Researcher: The target is methylated-DNA-[protein]-cysteine S-methyltransferase from an unclassified Spiroplasma.

Target sequence: MIYYKVKFIWNKFEIIALLTKENKIAFIGLSNPYYDSLNEFKDILEIEDKDKIEFVKTKLDSFESKSYIFNESDFYLEYLSDNTKYIYKELTKIDYGNYLTYGEFAKLIGQEKAVRSIATKIGKNPIALLIPCHRIISSNKAVKYRYGSKTKNELINNKL

Starting minibinder: SPLAMVKQMIAMAEDLFDEVRDMRREERRKNHGPATPEEEHRQDDSDEGLTPTELVLKRMMNMIPEITLILYAMKGRLEELEAQ

Modelled complex:
Amino acid sequence: MIYYKVKFIWNKFEIIALLTKENKIAFIGLSNPYYDSLNEFKDILEIEDKDKIEFVKTKLDSFESKSYIFNESDFYLEYLSDNTKYIYKELTKIDYGNYLTYGEFAKLIGQEKAVRSIATKIGKNPIALLIPCHRIISSNKAVKYRYGSKTKNELINNKL
Amino acid sequence: SPLAMVKQMIAMAEDLFDEVRDMRREERRKNHGPATPEEEHRQDDSDEGLTPTELVLKRMMNMIPEITLILYAMKGRLEELEAQ
């Protein structure tokens, strides 16, 4: 399957997104080349396509205005296990300005014995912002985020 | 319109890519047995041990994305012209 890669500037970030031919979002990354390889995705084709860019940008604009509602049909996550998709779906229920520790989240979803595994999946979140893994925080003062601690702190400070 | 034609050509190229991919998987399975998960994700596409049919299908898998890229460039150009 071809994954279409688009890049655009949004809110001072360089966004990297992968979409299917059906315009389902498989990946959203924020600025930083840490993950430019995208090795888990075979057959990537980088394009400049207004329709694909607008589809992603409209959702990010809604996120920034605190009005985004997660719609599973907008995404292609079939490369993930059912449990991982469940974890990410439960993350989307954490609303703007609300934050949970990893332990609190694990308990909330009935998986308190799997906190380390859940934390790993949170750190590997393929859908930045729209799956709001930044709303899961450490119980100590450590700040960990796929796209850097500065970015996570900014999101928290703006109650996103 | 030229824009509608290019969009249709993109859809045709995408469908052909998926069909060729499925044909290639079936041909490899028939000749070499089921692929392991590791083999399914491998990007290294050596020609070693491939039948003539597998080589043609591999060539098509490489060519269709290049055609699709050109079509998307044409789509972008036509969208710019229609916006003027």

Modeller: All structures and binding outcomes here are computed predictions, not measurements.

Researcher: Does Arg21→Glu + Pro65→Lys + Glu79→Arg weaken the binder?

Modeller: No, it is predicted to strengthen it, and this mutant becomes the working design. On the binder's third helix, Lys65 gains a salt bridge to target Asp43, and Arg79 replaces likely repulsion from target Asp49 and Asp51 with a salt bridge to Asp51. On the first helix, Glu21 hydrogen-bonds to the backbone of target Met1, though it sits near the similarly charged Asp43. Better charge matching may explain the gain, but no single mutation can take the credit.

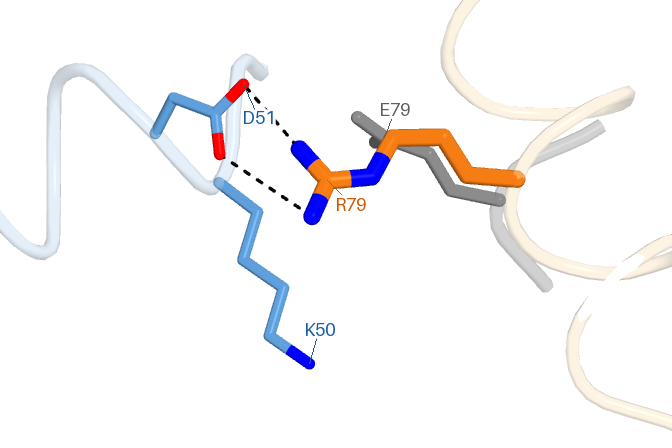
Glu79→Arg near target Lys50 and Asp51, with the old side chain gray, the new one orange and target residues blue. Only one of the repeated predictions is pictured each time, with dashes for its possible hydrogen bonds; the text follows the consensus of the predictions, so the two can differ.

Researcher: Does Phe17→Tyr + Asp18→Gly + Leu69→Ile undermine the working design?

Modeller: Yes, predicted binding falls. The binder's Tyr17 gains a hydrogen bond to target Asp43 but loses the packing Phe17 has against target Met1. Gly18 gives up a salt bridge to target Lys21, and glycine tends to destabilize helices. Ile69 still rests on target Leu45, so I suspect the first helix.

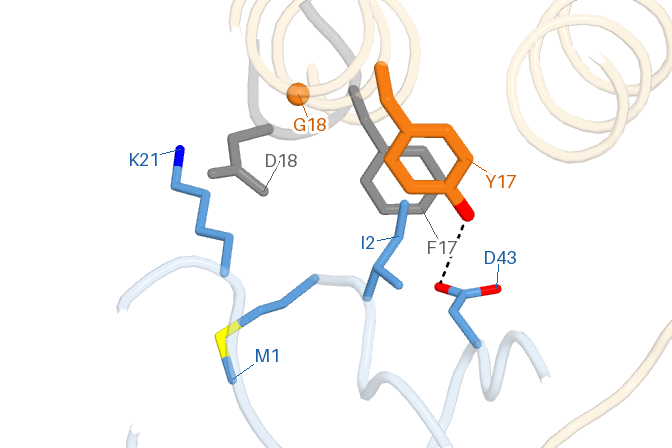
Phe17→Tyr + Asp18→Gly with target Met1, Ile2, Lys21 and Asp43.

Researcher: How does Thr68→Val + Ala83→Glu rank against the working design?

Modeller: It appears stronger in the predictions and becomes the new working design. Valine keeps threonine's contacts with target Tyr4 and Leu45, with a methyl replacing the hydroxyl, which should suit that nonpolar patch. Near the binder's C-terminus, Glu83 forms a salt bridge with target Lys50, where alanine has no lasting contact. Either or both could help.

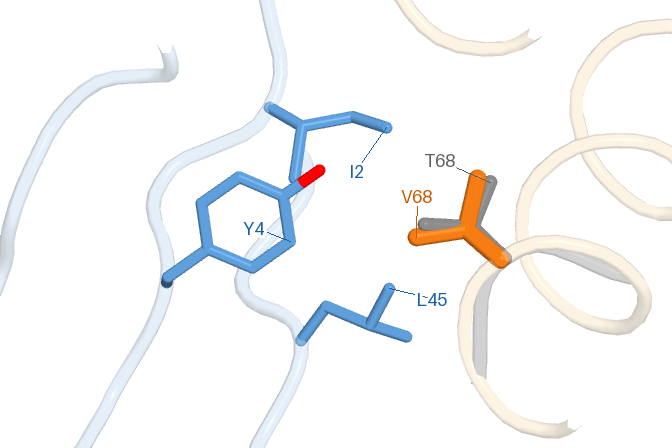
Thr68→Val beside target Ile2, Tyr4 and Leu45.

Researcher: What happens with Lys65→Glu + Glu83→Asp?

Modeller: Predicted binding deteriorates sharply. The binder's Asp83 still pairs with target Lys50, but Glu65 puts a negative charge beside target Asp43, likely turning attraction into repulsion. Gln43, in the binder's loop, also loses hold of target Phe41 and Lys42.

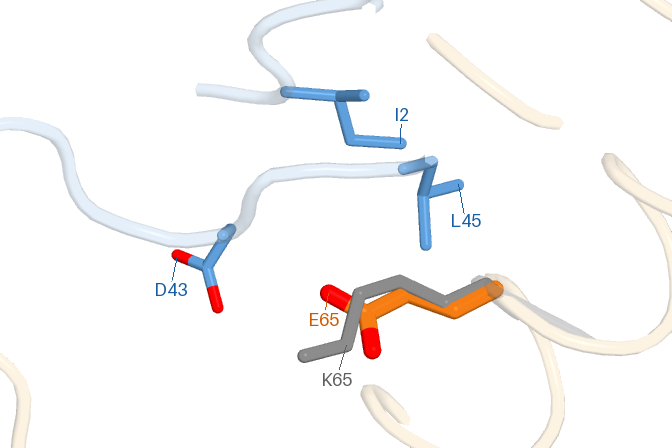
Lys65→Glu near target Ile2, Asp43 and Leu45.

Researcher: Does Glu14→Gln + Glu40→Asp favour or disfavour binding?

Modeller: The model disfavours it. The binder's Gln14 keeps the hydrogen bond to target Tyr4 and the packing against Tyr4 and Lys21, while Asp40, on the second helix, keeps a backbone hydrogen bond to target Lys42. Binder Gln43 loses its bond to target Phe41. The contacts explain little, though removing a negative charge near Lys21 may matter.

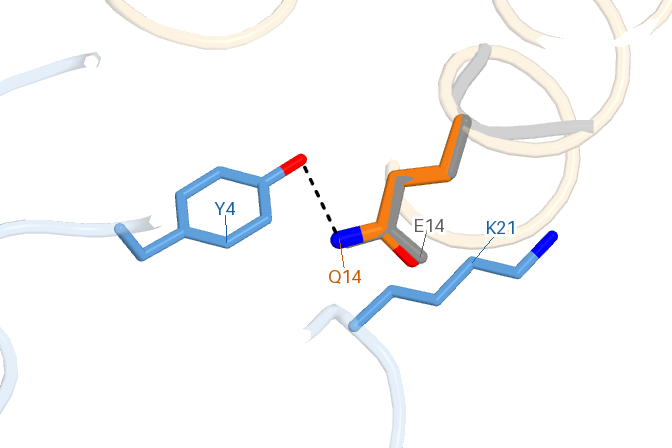
Glu14→Gln with target Tyr4 and Lys21.

Researcher: Is the binder weaker with Glu39→Ile + Glu40→Asp + Tyr72→Lys?

Modeller: Yes, it is predicted to be much weaker. The binder's Tyr72 lies against target Tyr4, Ile47 and Asp49 and hydrogen-bonds to Lys52. Lysine keeps only the Tyr4 contact and brings a positive charge close to Lys52. Binder Lys75 also loses its salt bridges to target Asp49 and Asp51. Ile39 and Asp40 weaken contacts at the rim with target Lys42, but the missing ring is the likelier cause.

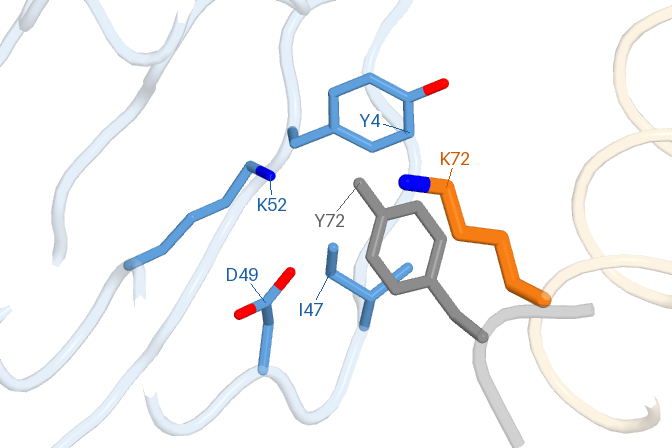
Tyr72→Lys among target Tyr4, Ile47, Asp49 and Lys52.

Researcher: Does Gln43→His + Tyr72→Val compromise what the working design does well?

Modeller: Yes, severely, by the predictions. The binder's small Val72 reaches only target Ile47, and the salt bridges from binder Lys75 to target Asp51 and binder Glu83 to target Lys50 disappear. His43 trades the loop's contacts with target Phe41 and Lys42 for a backbone hydrogen bond to Asn39. Tyrosine may help seat this whole end of the third helix.

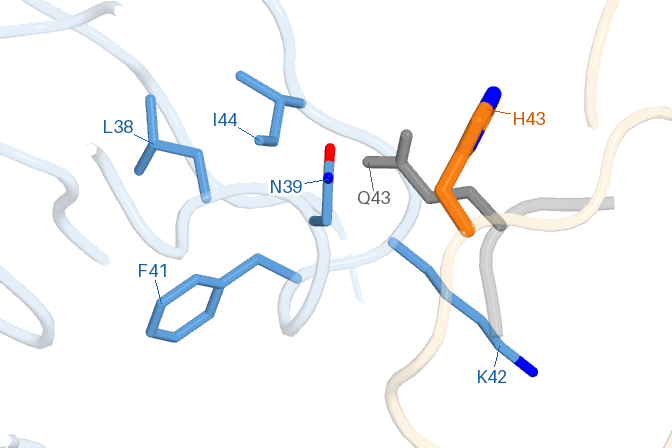
Gln43→His near target Leu38, Asn39, Phe41, Lys42 and Ile44.

Researcher: Which binds more strongly, His41→Arg + Arg42→Glu or the working design?

Modeller: Neither; their predicted binding looks equivalent, so the working design stays. Before and after, both positions only graze the target loop around Lys42, which probably explains why even a charge reversal is tolerated.

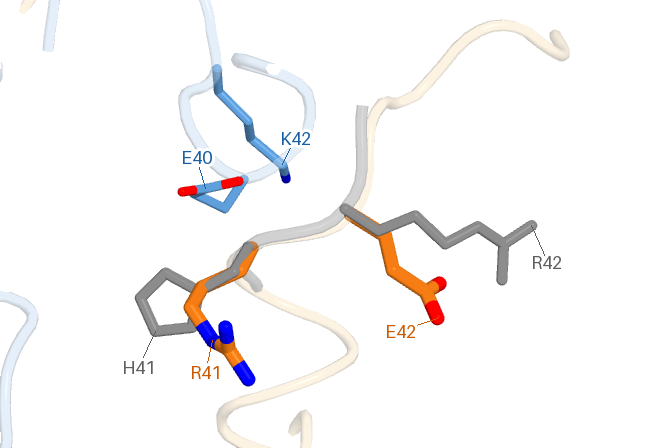
His41→Arg + Arg42→Glu beside target Glu40 and Lys42.

Researcher: What follows from Ile10→Lys + Glu39→Met + Lys75→Gln?

Modeller: Expected binding drops steeply. The binder's Ile10 and Glu39 have only glancing contacts to lose, whereas Lys75 bridges target Asp49 and Asp51, and neutral glutamine engages neither. The link from binder Glu83 to target Lys50 goes too. Losing the positive charge at this acidic patch is my leading explanation.

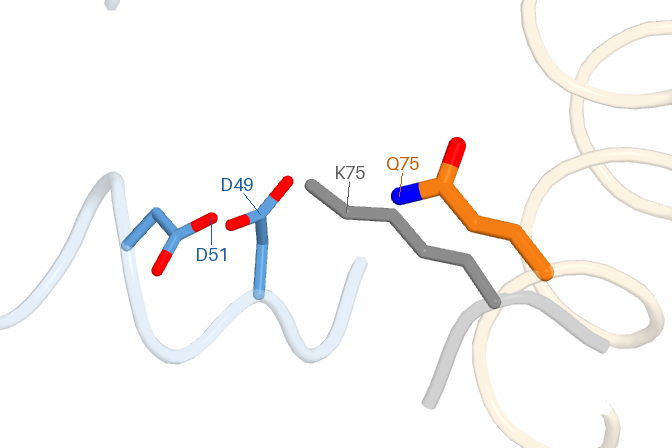
Lys75→Gln near target Asp49 and Asp51.

Researcher: Does Gln43→His + Met63→Ile + Arg79→Glu help or hinder?

Modeller: Neither, in the model. The binder's His43 only brushes the target loop, position 63 stays out of contact, and Glu79 exchanges the salt bridge to target Asp51 for likely repulsion. That bridge therefore seems dispensable. Tolerance of His43 also points to Val72 as the problem in their earlier pairing.

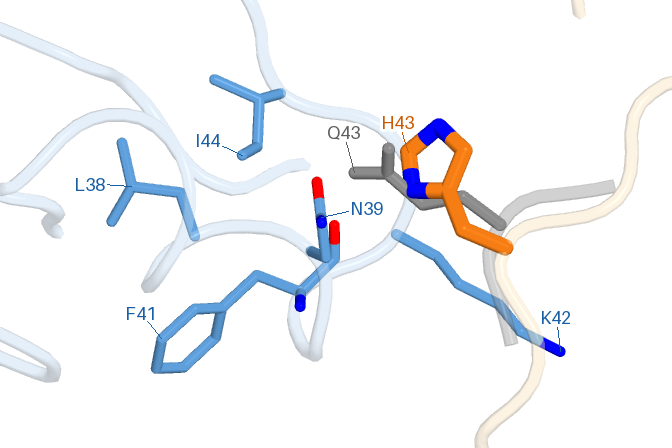
Gln43→His with target Leu38, Asn39, Phe41, Lys42 and Ile44.

Researcher: Would Glu40→Tyr + Lys65→Arg + Tyr72→Met make a weaker binder?

Modeller: Yes, far weaker in the predictions. The binder's Tyr40 keeps the backbone bond to target Lys42, and Arg65 keeps the salt bridge to target Asp43. Met72 covers target Tyr4 and Ile47 but misses Asp49 and Lys52, while binder Lys75 loses target Asp51. A greasy side chain alone seems a poor substitute for tyrosine's ring and hydroxyl.

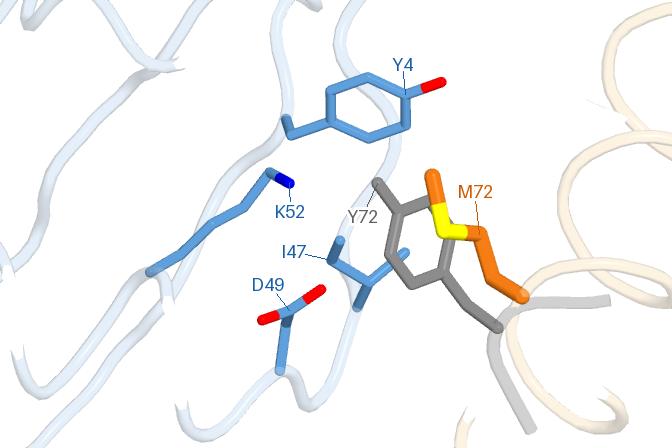
Tyr72→Met among target Tyr4, Ile47, Asp49 and Lys52.

Researcher: Does Glu40→Asp + His41→Arg undercut the working design?

Modeller: No, its predicted binding keeps pace. The binder's Asp40 loses the backbone hydrogen bond to target Lys42, and Arg41 merely skims target Glu40. Since Asp40 is tolerated here, Gln14 becomes the likelier liability in their earlier combination.

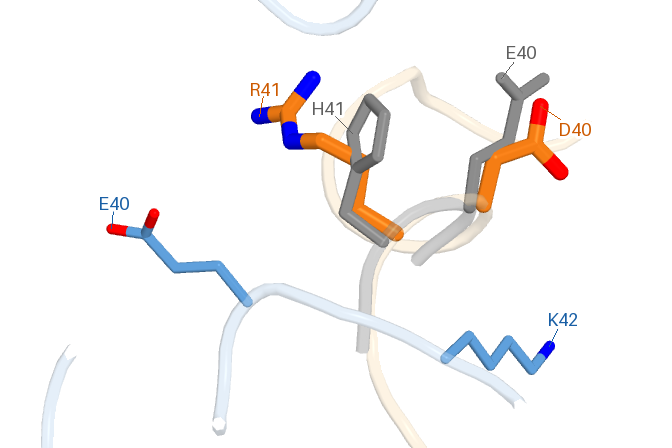
His41→Arg + Glu40→Asp beside target Glu40 and Lys42.

Researcher: Where does Phe17→Tyr + Leu69→Gln + Arg79→Tyr rank?

Modeller: The working design is predicted to bind more strongly. Yet the binder's Tyr17 hydrogen-bonds to target Asp43, Gln69 to the backbone of target Glu46, and Tyr79, replacing a salt bridge, to target Asp51. The contacts don't settle why it loses. Perhaps polar groups beside target Ile2 and Leu45 pay more to shed water than their new bonds return.

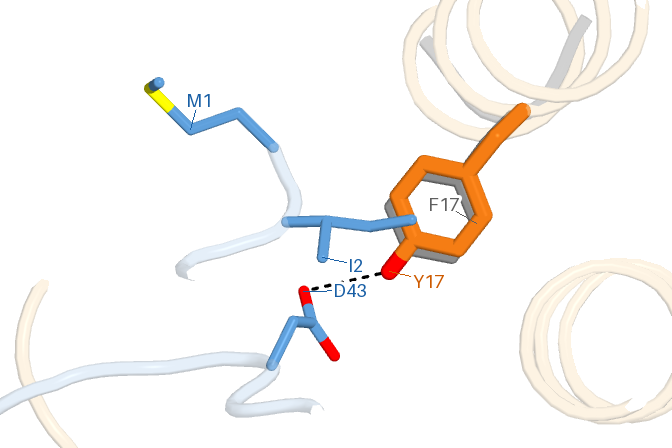
Phe17→Tyr against target Met1, Ile2 and Asp43.

Researcher: What does Arg42→Asn + Lys65→Glu do?

Modeller: Computed binding worsens greatly. The binder's Asn42 gains a backbone bond to target Lys42 as binder Glu40 loses its own. Glu65 again faces target Asp43, and its packing on target Leu45 doesn't appear to compensate. Both mutants carrying Glu65 fall heavily, which implicates the charge clash.

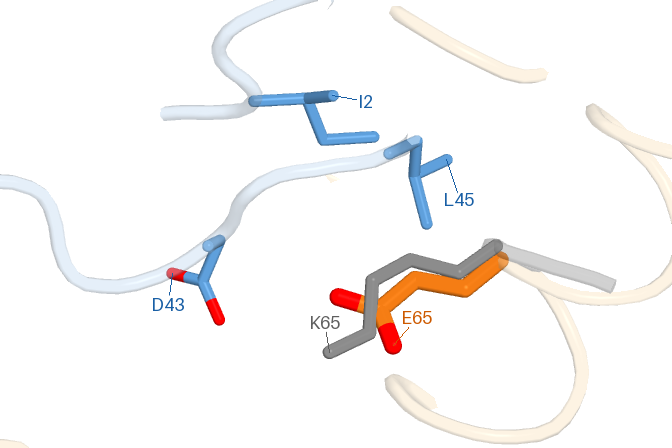
Lys65→Glu with target Ile2, Asp43 and Leu45.

Researcher: Is His41→Arg + Arg79→Glu favourable or unfavourable?

Modeller: Neither; predicted binding is about level. The binder's Arg41 stays peripheral, Glu79 again forfeits the bridge to target Asp51, and binder Gln43 lets go of target Phe41 and Lys42. Those contacts look optional, and Arg79 probably isn't the main source of the first mutant's gain.

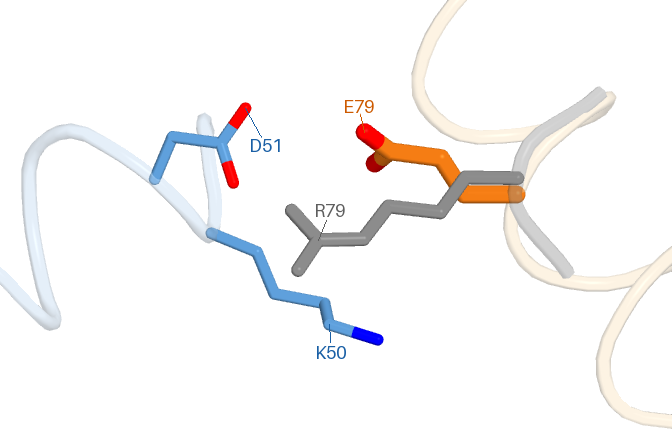
Arg79→Glu near target Lys50 and Asp51.

Researcher: Does Glu39→Arg + Glu40→Asp weaken binding?

Modeller: No, it is modelled as equivalent. The binder's Arg39 only brushes target Lys42, as glutamate does, and Asp40 keeps its hydrogen bond to that lysine through the backbone. Binder Gln43 again loses its contacts without evident cost.

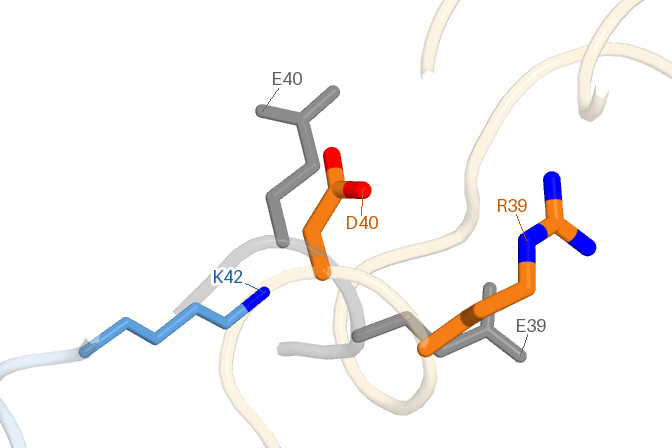
Glu40→Asp + Glu39→Arg beside target Lys42.

Researcher: Does Asp18→Leu + Lys75→Arg erode the working design's strengths?

Modeller: Yes, predicted binding declines. The binder's Leu18 trades the salt bridge to target Lys21 for packing on Met1. Arg75 still bridges target Asp49 and Asp51, but binder Tyr72 loses Asp49 and binder Glu83 loses target Lys50. The missing acid or the bulkier arginine could be responsible.

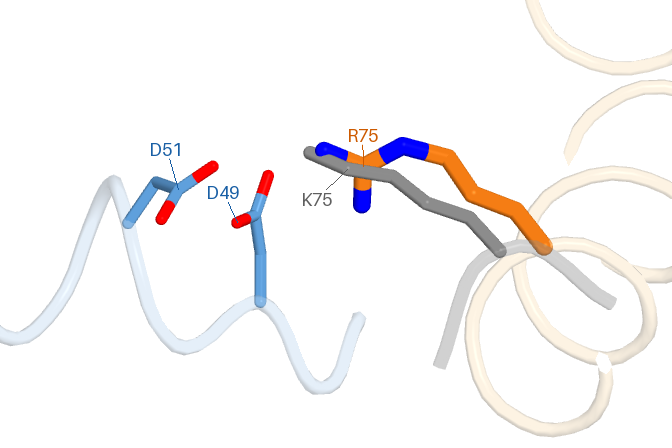
Lys75→Arg with target Asp49 and Asp51.

Researcher: How does Glu14→Ser + Phe17→Tyr compare with the working design?

Modeller: It is predicted to bind less strongly. The binder's shorter Ser14 still hydrogen-bonds to target Tyr4 but no longer packs against it, and carries no charge near target Lys21. Tyr17 keeps phenylalanine's contacts and adds a hydrogen bond to target Asp43. Every mutant with Tyr17 loses ground, though it never appears alone.

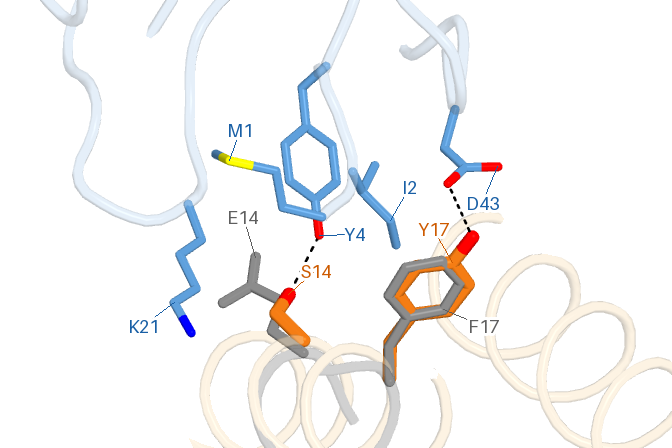
Phe17→Tyr + Glu14→Ser with target Met1, Ile2, Tyr4, Lys21 and Asp43.

Researcher: Which design is best overall?

Modeller: The one carrying Arg21→Glu + Pro65→Lys + Thr68→Val + Glu79→Arg + Ala83→Glu. It is predicted to bind far better than the starting design, with a confidently modelled interface.

Final sequence: SPLAMVKQMIAMAEDLFDEVEDMRREERRKNHGPATPEEEHRQDDSDEGLTPTELVLKRMMNMIKEIVLILYAMKGRLRELEEQ

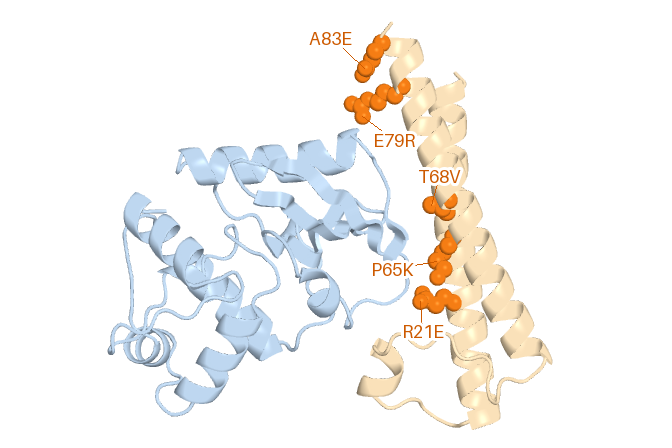
The final complex, with the target pale blue, the binder pale orange and side chains that differ from the start as orange spheres.

Researcher: What does this target want from a binder?

Modeller: Because the mutations come in groups, each preference is an inference. On the binder's third helix, the predictions favour Tyr72 spanning target Tyr4, Ile47, Asp49 and Lys52, with nonpolar Val68 and Leu69 against target Leu45. They favour Lys65 opposite target Asp43, Lys75 opposite target Asp49 and Asp51, and possibly Glu83 opposite target Lys50. On the first helix, they favour Phe17 against target Met1 and Ile2, Glu14 on target Tyr4, and Asp18 by target Lys21.

Binder positions 39 to 43 and 79 look permissive. The predictions argue against replacing Tyr72, putting an acid at 65, neutralizing 75, removing the acids at 14 and 18, or adding polar groups at 17 and 69 merely to gain hydrogen bonds.